Engineer: The target is a bacterial anti-sigma factor antagonist.

Target sequence: MKIEKTSENGLEIINVSGTLDLQHVPEFKQQVSGLLKNGQANIVFDLENLEFIDSAGLEALLSTLVTARKIGGFVALAGVKKTVARVFEITHMDKAFEIFSDANEAIEKLARR

Starting minibinder: MSLFEKVKQTEAYKEALKEAKEERKKLVEENGFKPEDYIFKVYYYEEDGKFIVLFFLMIINPKYRGPGGLLHRFEIDKKELN

Predicted starting complex, target first:
């Protein structure tokens, strides 16, 4: 798993590459928790390079959403590819998240919120 | 009393919780999960004048590659809680 963070137009763009599963969730949460503690709670997860996610990974995204909302922010997802999109469909996670086709679309639509 | 405590007293919430537990039961039976294989989690937050509750099933046994997932999403207009 690789995490790359950038800031654009008041948004934190977090690119998550490879695998987000039970084994990698602690590192993911540590890196995201740092942003939330600093008040950087308007988050876009760019998932274009995400190849695998399990229920622990889904929970990590969900807990981030809940924490961000509680401090006045939001979480959106972008770039969900075919195999991961199937996981989101069967787990109904599309009902919890606003999902954009790519990070550029998310930035364009969310930067004015 | 907290807003979530008010929400929990509504018939709408009680019905939503029941539906989430029925969906959990289906997933547990379909996959043969034991109680130690999963965690039932309830999340809540406020959004656009609404109170949102998410019921989630997390699979914690690495033997299973199944994703668990969102069992049910419940929302109620905060105006209905006064």
């Amino acid at each position: 798993m690789k995490i790359e963070k950038t800031s654009e137009n008041g948004l934190e763009i977090i690119n998550v590459s490879g695998t987000l599963d039970l084994q990698h969730v602690p590192e993911f949460k540590q890196q995201v928790s740092g942003l939330l503690k600093n008040g950087q709670a308007n988050i876009v997860f760019d998932l274009e390079n995400l190849e695998f996610i399990d229920s622990a990974g889904l929970e990590a995204l969900l807990s981030t959403l809940v924490t961000a909302r509680k401090i006045g922010g939001f979480v959106a997802l972008a770039g969900v590819k075919k195999t991961v999109a199937r996981v989101f469909e069967i787990t109904h996670m599309d009902k919890a998240f606003e999902i954009f086709s790519d990070a550029n679309e998310a930035i364009e639509k969310l930067a004015r919120r | 009393m907290s807003l979530f405590e008010k929400v929990k007293q509504t018939e709408a919430y009680k019905e939503a919780l029941k539906e989430a537990k029925e969906e959990r039961k289906k997933l547990v039976e379909e996959n043969g999960f034991k109680p130690e294989d999963y965690i039932f989690k309830v999340y809540y937050y406020e959004e656009d004048g609404k109170f949102i509750v998410l019921f989630f099933l997390m699979i914690i046994n690495p033997k299973y590659r199944g994703p668990g997932g969102l069992l049910h999403r419940f929302e109620i207009d905060k105006k209905e809680l006064n």

Analyst: None of these binders has been made or tested, so every structure and outcome here is a prediction.

Engineer: What happens with aspartate in place of the binder's Glu47, isoleucine in place of Arg65 and glutamate in place of Gly68?

Analyst: The calculation strongly disfavors it. Asp47 keeps the salt bridge to target Arg69 but stops packing against it, and binder Leu70 leaves target Lys95. Glu68 brings a charge near target Leu58, which may be costly, though no swap is isolated.

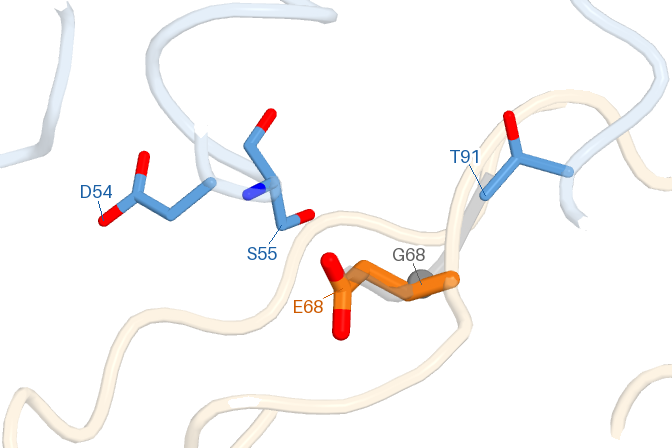
Glutamate in place of Gly68 near target Asp54, Ser55 and Thr91, with the old side chain gray, the new orange and target residues blue. Throughout, dashed lines are the polar contacts of just the one model drawn; the text counts only contacts that most of the models share.

Engineer: How about threonine in place of binder Leu57 and glutamine in place of Gly69?

Analyst: That is inferior by the score. Gln69 settles against target Thr91 and His92, but binder Ile59 loses its backbone hydrogen bond to target Ser55, and binder Phe56 leaves target Leu58. The new contacts apparently don't compensate.

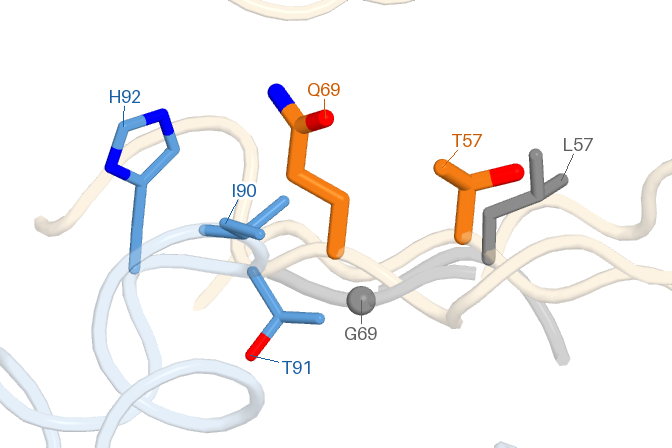
Threonine in place of Leu57 and glutamine in place of Gly69, with target Ile90, Thr91 and His92.

Engineer: And threonine in place of binder Arg65, with tyrosine in place of both Gly68 and Gly69?

Analyst: This variant is far less likely to bind, by the model, which finds no reliable placement for it. Both glycines lie in a loop skimming target Thr91, where two large rings may not fit.

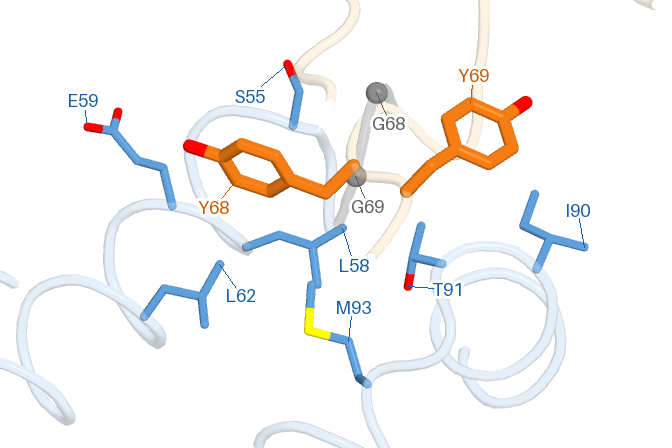
Tyrosine in place of Gly68 and Gly69, with target Ser55, Leu58 and Thr91.

Engineer: What about alanine in place of binder Phe56, threonine in place of Met58 and serine in place of Arg65?

Analyst: It is predicted to destabilize the complex. Phe56, on the second strand, covers target Leu58, Glu59, Leu62 and Met93, whereas alanine only grazes Leu62. Thr58 gives up target Ala56, and Ser65 gives up target Phe52. Lost hydrophobic burial is the likely cost.

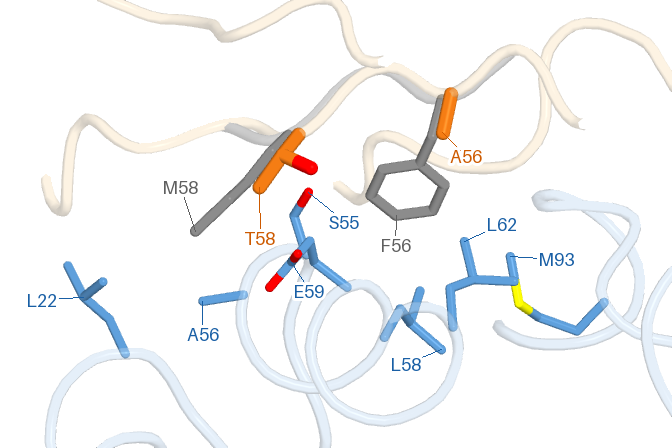
Alanine in place of Phe56 and threonine in place of Met58, with target Ala56, Leu58, Leu62 and Met93.

Engineer: Suppose the binder has leucine in place of Tyr45 and glutamate in place of Leu70?

Analyst: The pair is predicted to be very damaging. Leu45, on the first strand, trades target Arg69 for Leu65 and Val66. Glu70 keeps the backbone bond to target Thr91 but loses Lys95, forming no salt bridge despite its opposite charge.

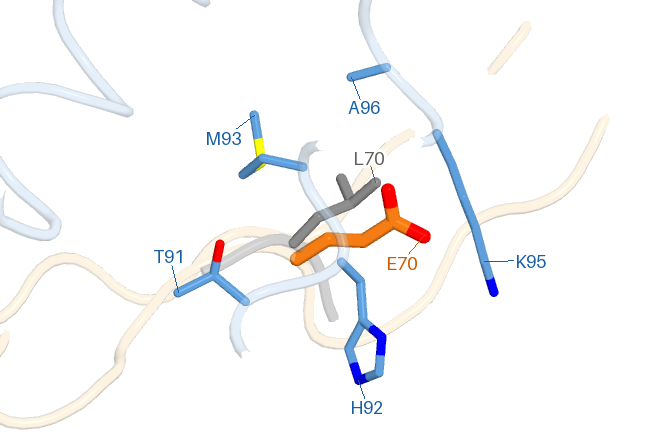
Glutamate in place of Leu70, with target Thr91, His92 and Lys95.

Engineer: What of tyrosine in place of binder Leu54 and aspartate in place of His72?

Analyst: The calculation favors it, making it the baseline. Leu54 reaches only target Leu62, while the larger ring adds Leu65, Val66 and Ala96. Asp72, on the third strand, forms a salt bridge with target Lys95, where histidine had no lasting contact. Either gain could be responsible.

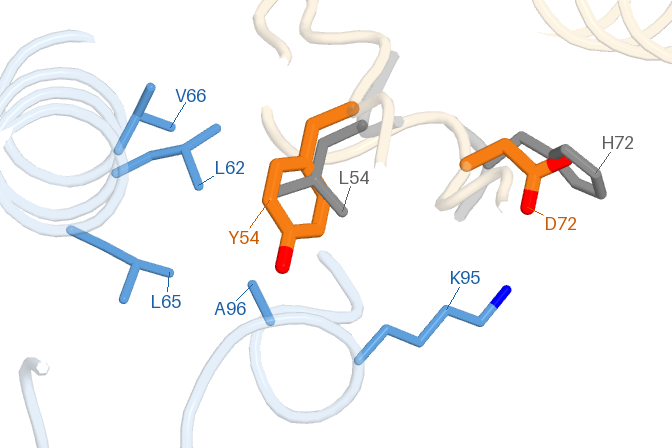
Tyrosine in place of Leu54 and aspartate in place of His72, with target Leu62, Leu65, Val66, Lys95 and Ala96.

Engineer: From there, what about tryptophan in place of binder Tyr45, glycine in place of Glu47 and serine in place of Leu70?

Analyst: By the score, that is far inferior. Trp45 shifts from target Val66 and Lys70 to Leu65 and Ala96. Gly47 cannot pair with target Arg69, and Ser70 loses hold of target Thr91 and His92, so two anchors seem to go together.

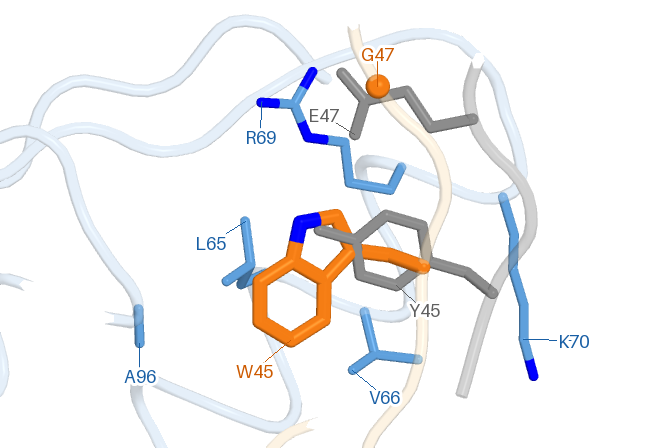
Tryptophan in place of Tyr45 and glycine in place of Glu47, with target Leu65, Val66, Arg69 and Lys70.

Engineer: How does the binder fare with phenylalanine in place of Tyr45, glutamine in place of Asp72 and leucine in place of Arg73?

Analyst: It is less likely to bind, by the model. Phe45 keeps tyrosine's contacts, but neutral Gln72 loses the salt bridge to target Lys95, and Leu73 hardly reaches that lysine. This suggests the cost lies around Lys95.

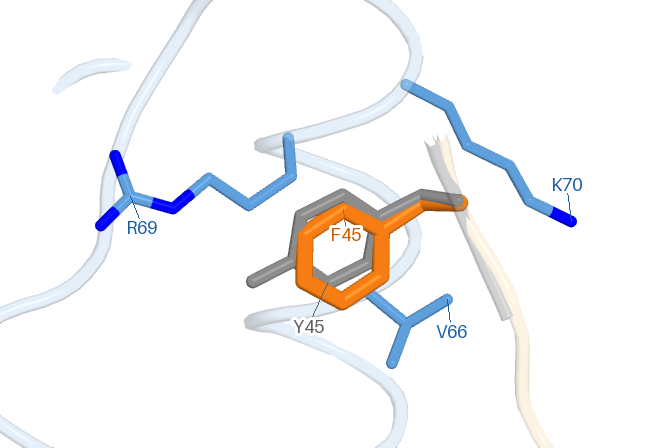
Phenylalanine in place of Tyr45, with target Val66, Arg69 and Lys70.

Engineer: And valine in place of binder Ile59, lysine in place of Arg65 and threonine in place of Gly68?

Analyst: These swaps are predicted to stabilize the complex, and they carry forward. Val59 keeps the backbone bond to target Ser55, while Lys65 and Thr68 make only glancing contacts. Binder Pro67 gains packing on target Val87 and Thr91, so the loop may sit better.

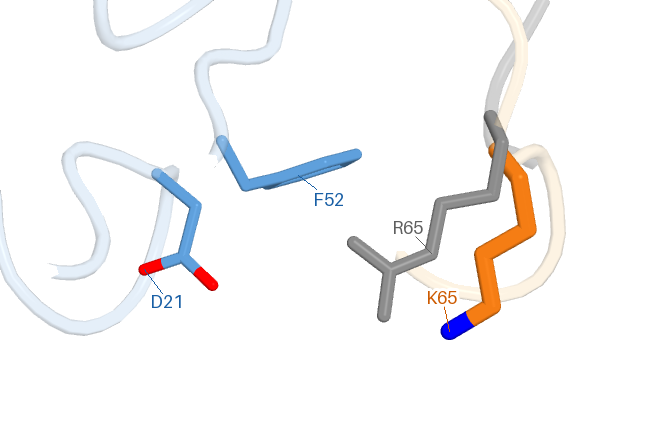
Lysine in place of Arg65, with target Asp21 and Phe52.

Engineer: What follows from asparagine in place of binder Glu47 and methionine in place of Leu70?

Analyst: The calculation disfavors the pair. Uncharged Asn47 forfeits the salt bridge to target Arg69. Met70 adds target Met93, but binder Pro67 slips off target Val87 and Thr91, and the losses probably outweigh the gain.

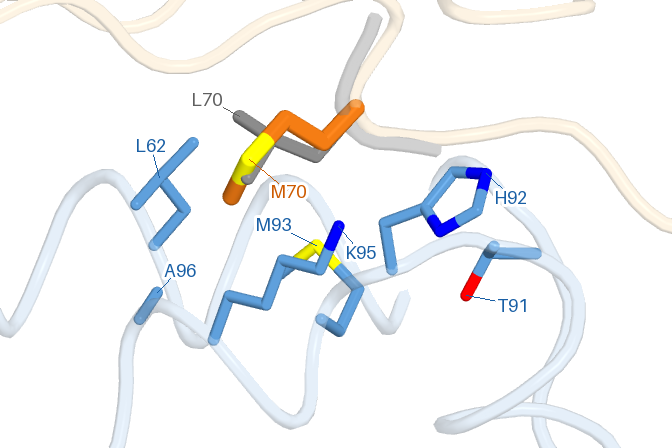
Methionine in place of Leu70, with target Thr91, His92 and Met93.

Engineer: What about tyrosine in place of binder Met58 and histidine in place of Arg73?

Analyst: A large destabilization is predicted. Tyr58 adds target Ser55 to methionine's Ala56 and Glu59, and His73 packs against target Lys95, though binder Lys41 stops packing on Glu59. The contacts don't explain so steep a drop.

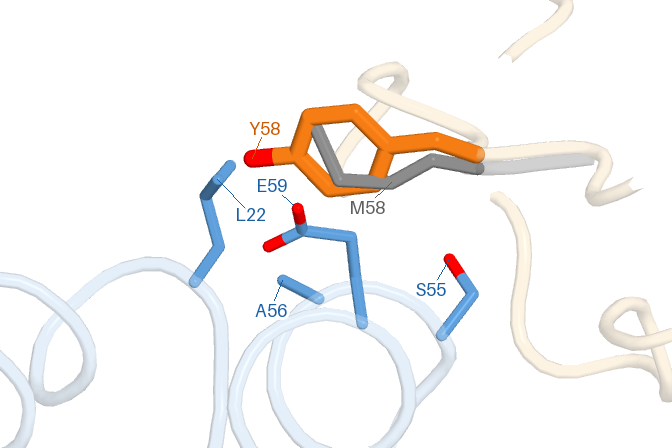
Tyrosine in place of Met58, with target Ser55, Ala56 and Glu59.

Engineer: And leucine in place of binder Tyr45, tyrosine in place of Met58 and methionine in place of Leu70?

Analyst: The combination is predicted to be severely damaging. Leu45 keeps target Arg69 but drops Val66 and Lys70. Met70 again adds target Met93, and Tyr58 again coincides with binder Lys41 losing its packing on target Glu59, hinting that the ring crowds that spot.

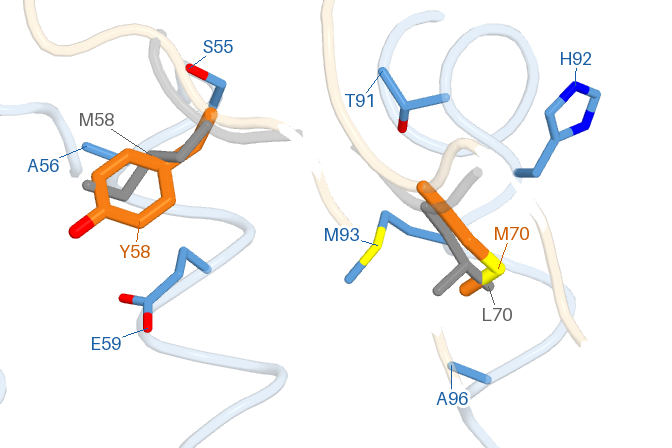
Tyrosine in place of Met58 and methionine in place of Leu70, with target Ala56, Glu59, His92 and Met93.

Engineer: Suppose the binder takes leucine in place of both Tyr44 and Tyr54, and methionine in place of Pro67?

Analyst: It is much less likely to bind, by the model. Position 44 is peripheral either way, but Leu54 retains only target Leu62. Met67 loses proline's packing on target Asp54, Val87 and Thr91, perhaps because the loop is less rigid.

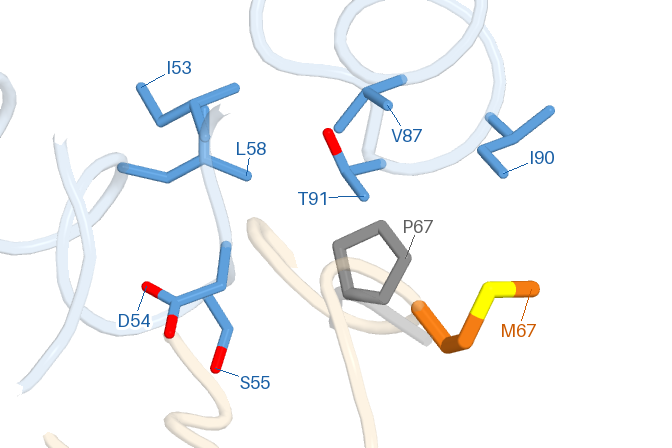
Methionine in place of Pro67, with target Asp54, Val87, Ile90 and Thr91.

Engineer: How about phenylalanine in place of binder Tyr43 and lysine in place of Gly66?

Analyst: This variant is superior by the score and becomes the baseline. Phe43 loses the hydrogen bond to target Glu59 yet still packs on Glu59, Leu62, Ser63 and Val66, so the hydroxyl appears dispensable. Lys66 just brushes target Ile90, and binder Met58 gains target Ser55. The source of the benefit is unclear.

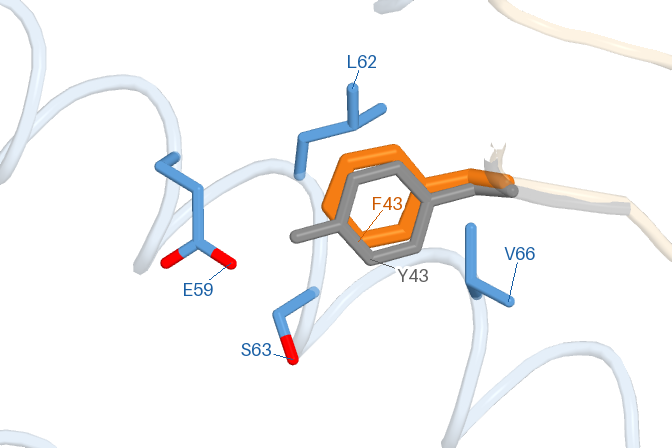
Phenylalanine in place of Tyr43, with target Glu59, Leu62, Ser63 and Val66.

Engineer: What happens with leucine in place of binder Tyr54 and histidine in place of Met58?

Analyst: The calculation disfavors it heavily, despite new hydrogen bonds from binder Thr68 to target Ser55. Leu54 loses target Ala96, and binder Tyr45 moves off target Val66 and Lys70. His58 keeps methionine's partners, though a polar ring may suit them less well.

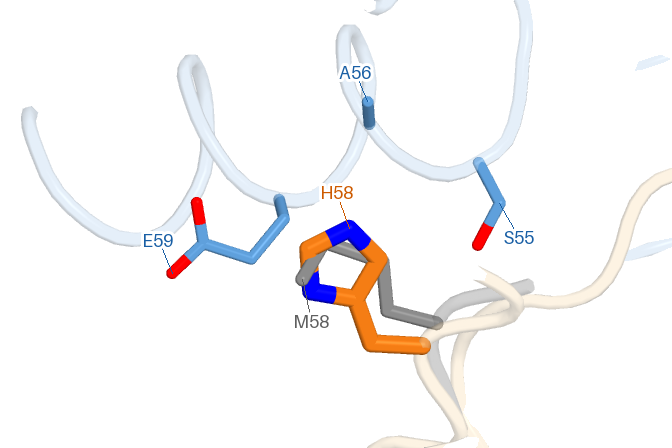
Histidine in place of Met58, with target Ser55, Ala56 and Glu59.

Engineer: And serine in place of both Phe56 and Gly69 in the binder?

Analyst: The predicted damage is large, with no dependable binding arrangement. Like alanine earlier, a small side chain at 56 would probably leave target Leu58, Leu62 and Met93 uncovered, though the loop swap may contribute.

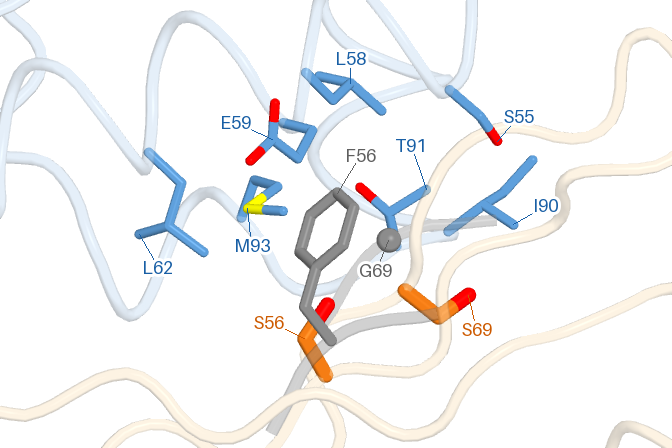
Serine in place of Phe56 and Gly69, with target Leu58, Leu62, Thr91 and Met93.

Engineer: What of proline in place of binder Lys41 and phenylalanine in place of Tyr45?

Analyst: That is far inferior by the score, and its position on the target is uncertain. Phe45 preserved its contacts earlier, so suspicion falls on proline, which removes the salt bridge to target Glu59 and can disrupt a strand.

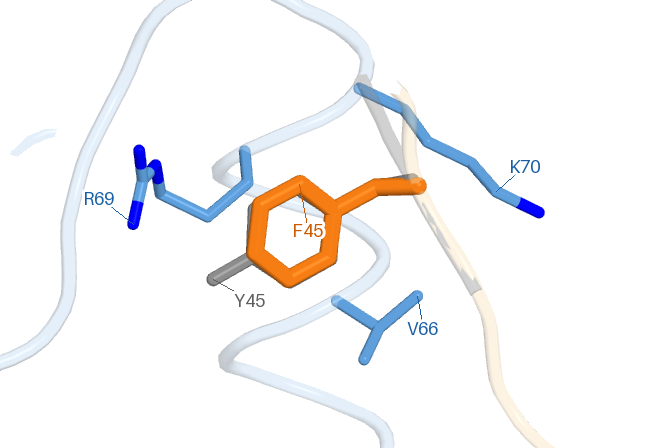
Phenylalanine in place of Tyr45, with target Val66, Arg69 and Lys70.

Engineer: How about leucine in place of binder Phe43 and lysine in place of Leu70?

Analyst: It is predicted to destabilize the complex. Leu43 holds target Leu62 and Val66 but loses Glu59 and Ser63. Binder Leu71 takes over the backbone bond to target Thr91 from position 70, and binder Pro67 leaves Thr91, suggesting a shifted loop.

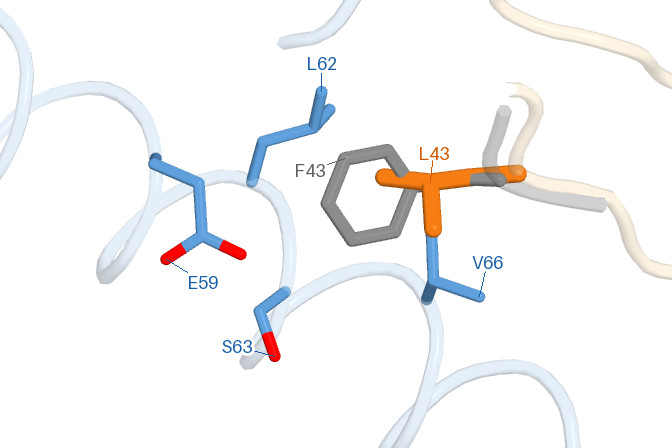
Leucine in place of Phe43, with target Glu59, Leu62, Ser63 and Val66.

Engineer: And leucine in place of binder Lys41 with glutamine in place of Leu70?

Analyst: By the model, binding becomes far less likely, and no convincing complex emerges. Leucine cannot form the salt bridge to target Glu59, and glutamine may be too polar to replace Leu70 against target His92.

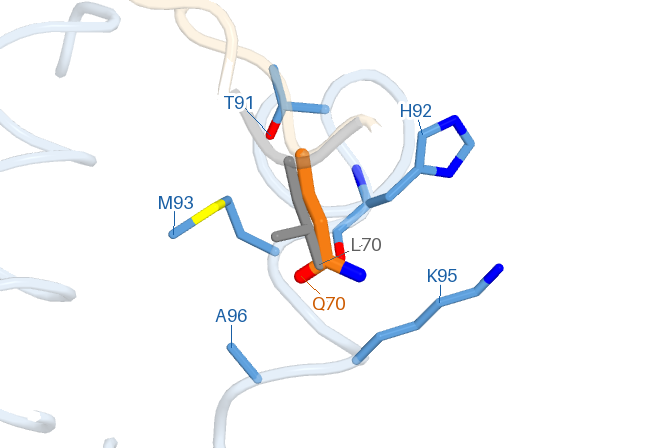
Glutamine in place of Leu70, overlaid on the baseline's pose, with target Thr91, His92 and Met93.

Engineer: Which design comes out best overall?

Analyst: The one carrying Phe43, Tyr54, Val59, Lys65, Lys66, Thr68 and Asp72. It is far superior to the start by the score, with a confidently predicted interface.

Final sequence: MSLFEKVKQTEAYKEALKEAKEERKKLVEENGFKPEDYIFKVFYYEEDGKFIVYFFLMVINPKYKKPTGLLDRFEIDKKELN

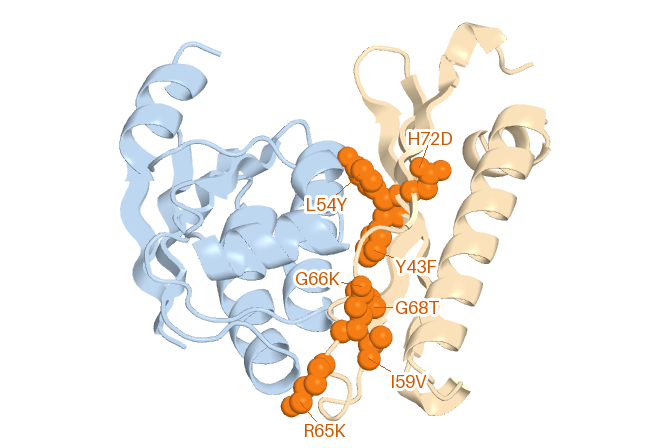
The final complex, with the target pale blue, the binder pale orange and side chains differing from the start as orange spheres.

Engineer: So what does this target want from a binder?

Analyst: The predictions favor aromatic side chains along the target helix bearing Leu62: binder Phe43 over Leu62 and Val66, Tyr45 against Val66, Arg69 and Lys70, Tyr54 reaching Ala96, and Phe56 covering Leu58 and Met93. Flexible binder Met58 lies by target Ala56. Complementary charges flank this core, binder Lys41 with target Glu59 and binder Glu47 with target Arg69. Binder Asp72 may help, though its bridge to target Lys95 is not a steady final contact. Backbone bonds tie binder Val59 to target Ser55 and binder Leu70 to target Thr91, where binder Pro67 also packs.

The calculations argue against shrinking those aromatics, removing the flanking charges, putting rings at binder positions 58, 68 or 69, or making 70 polar. Since every variant combines swaps, each of these preferences is an inference.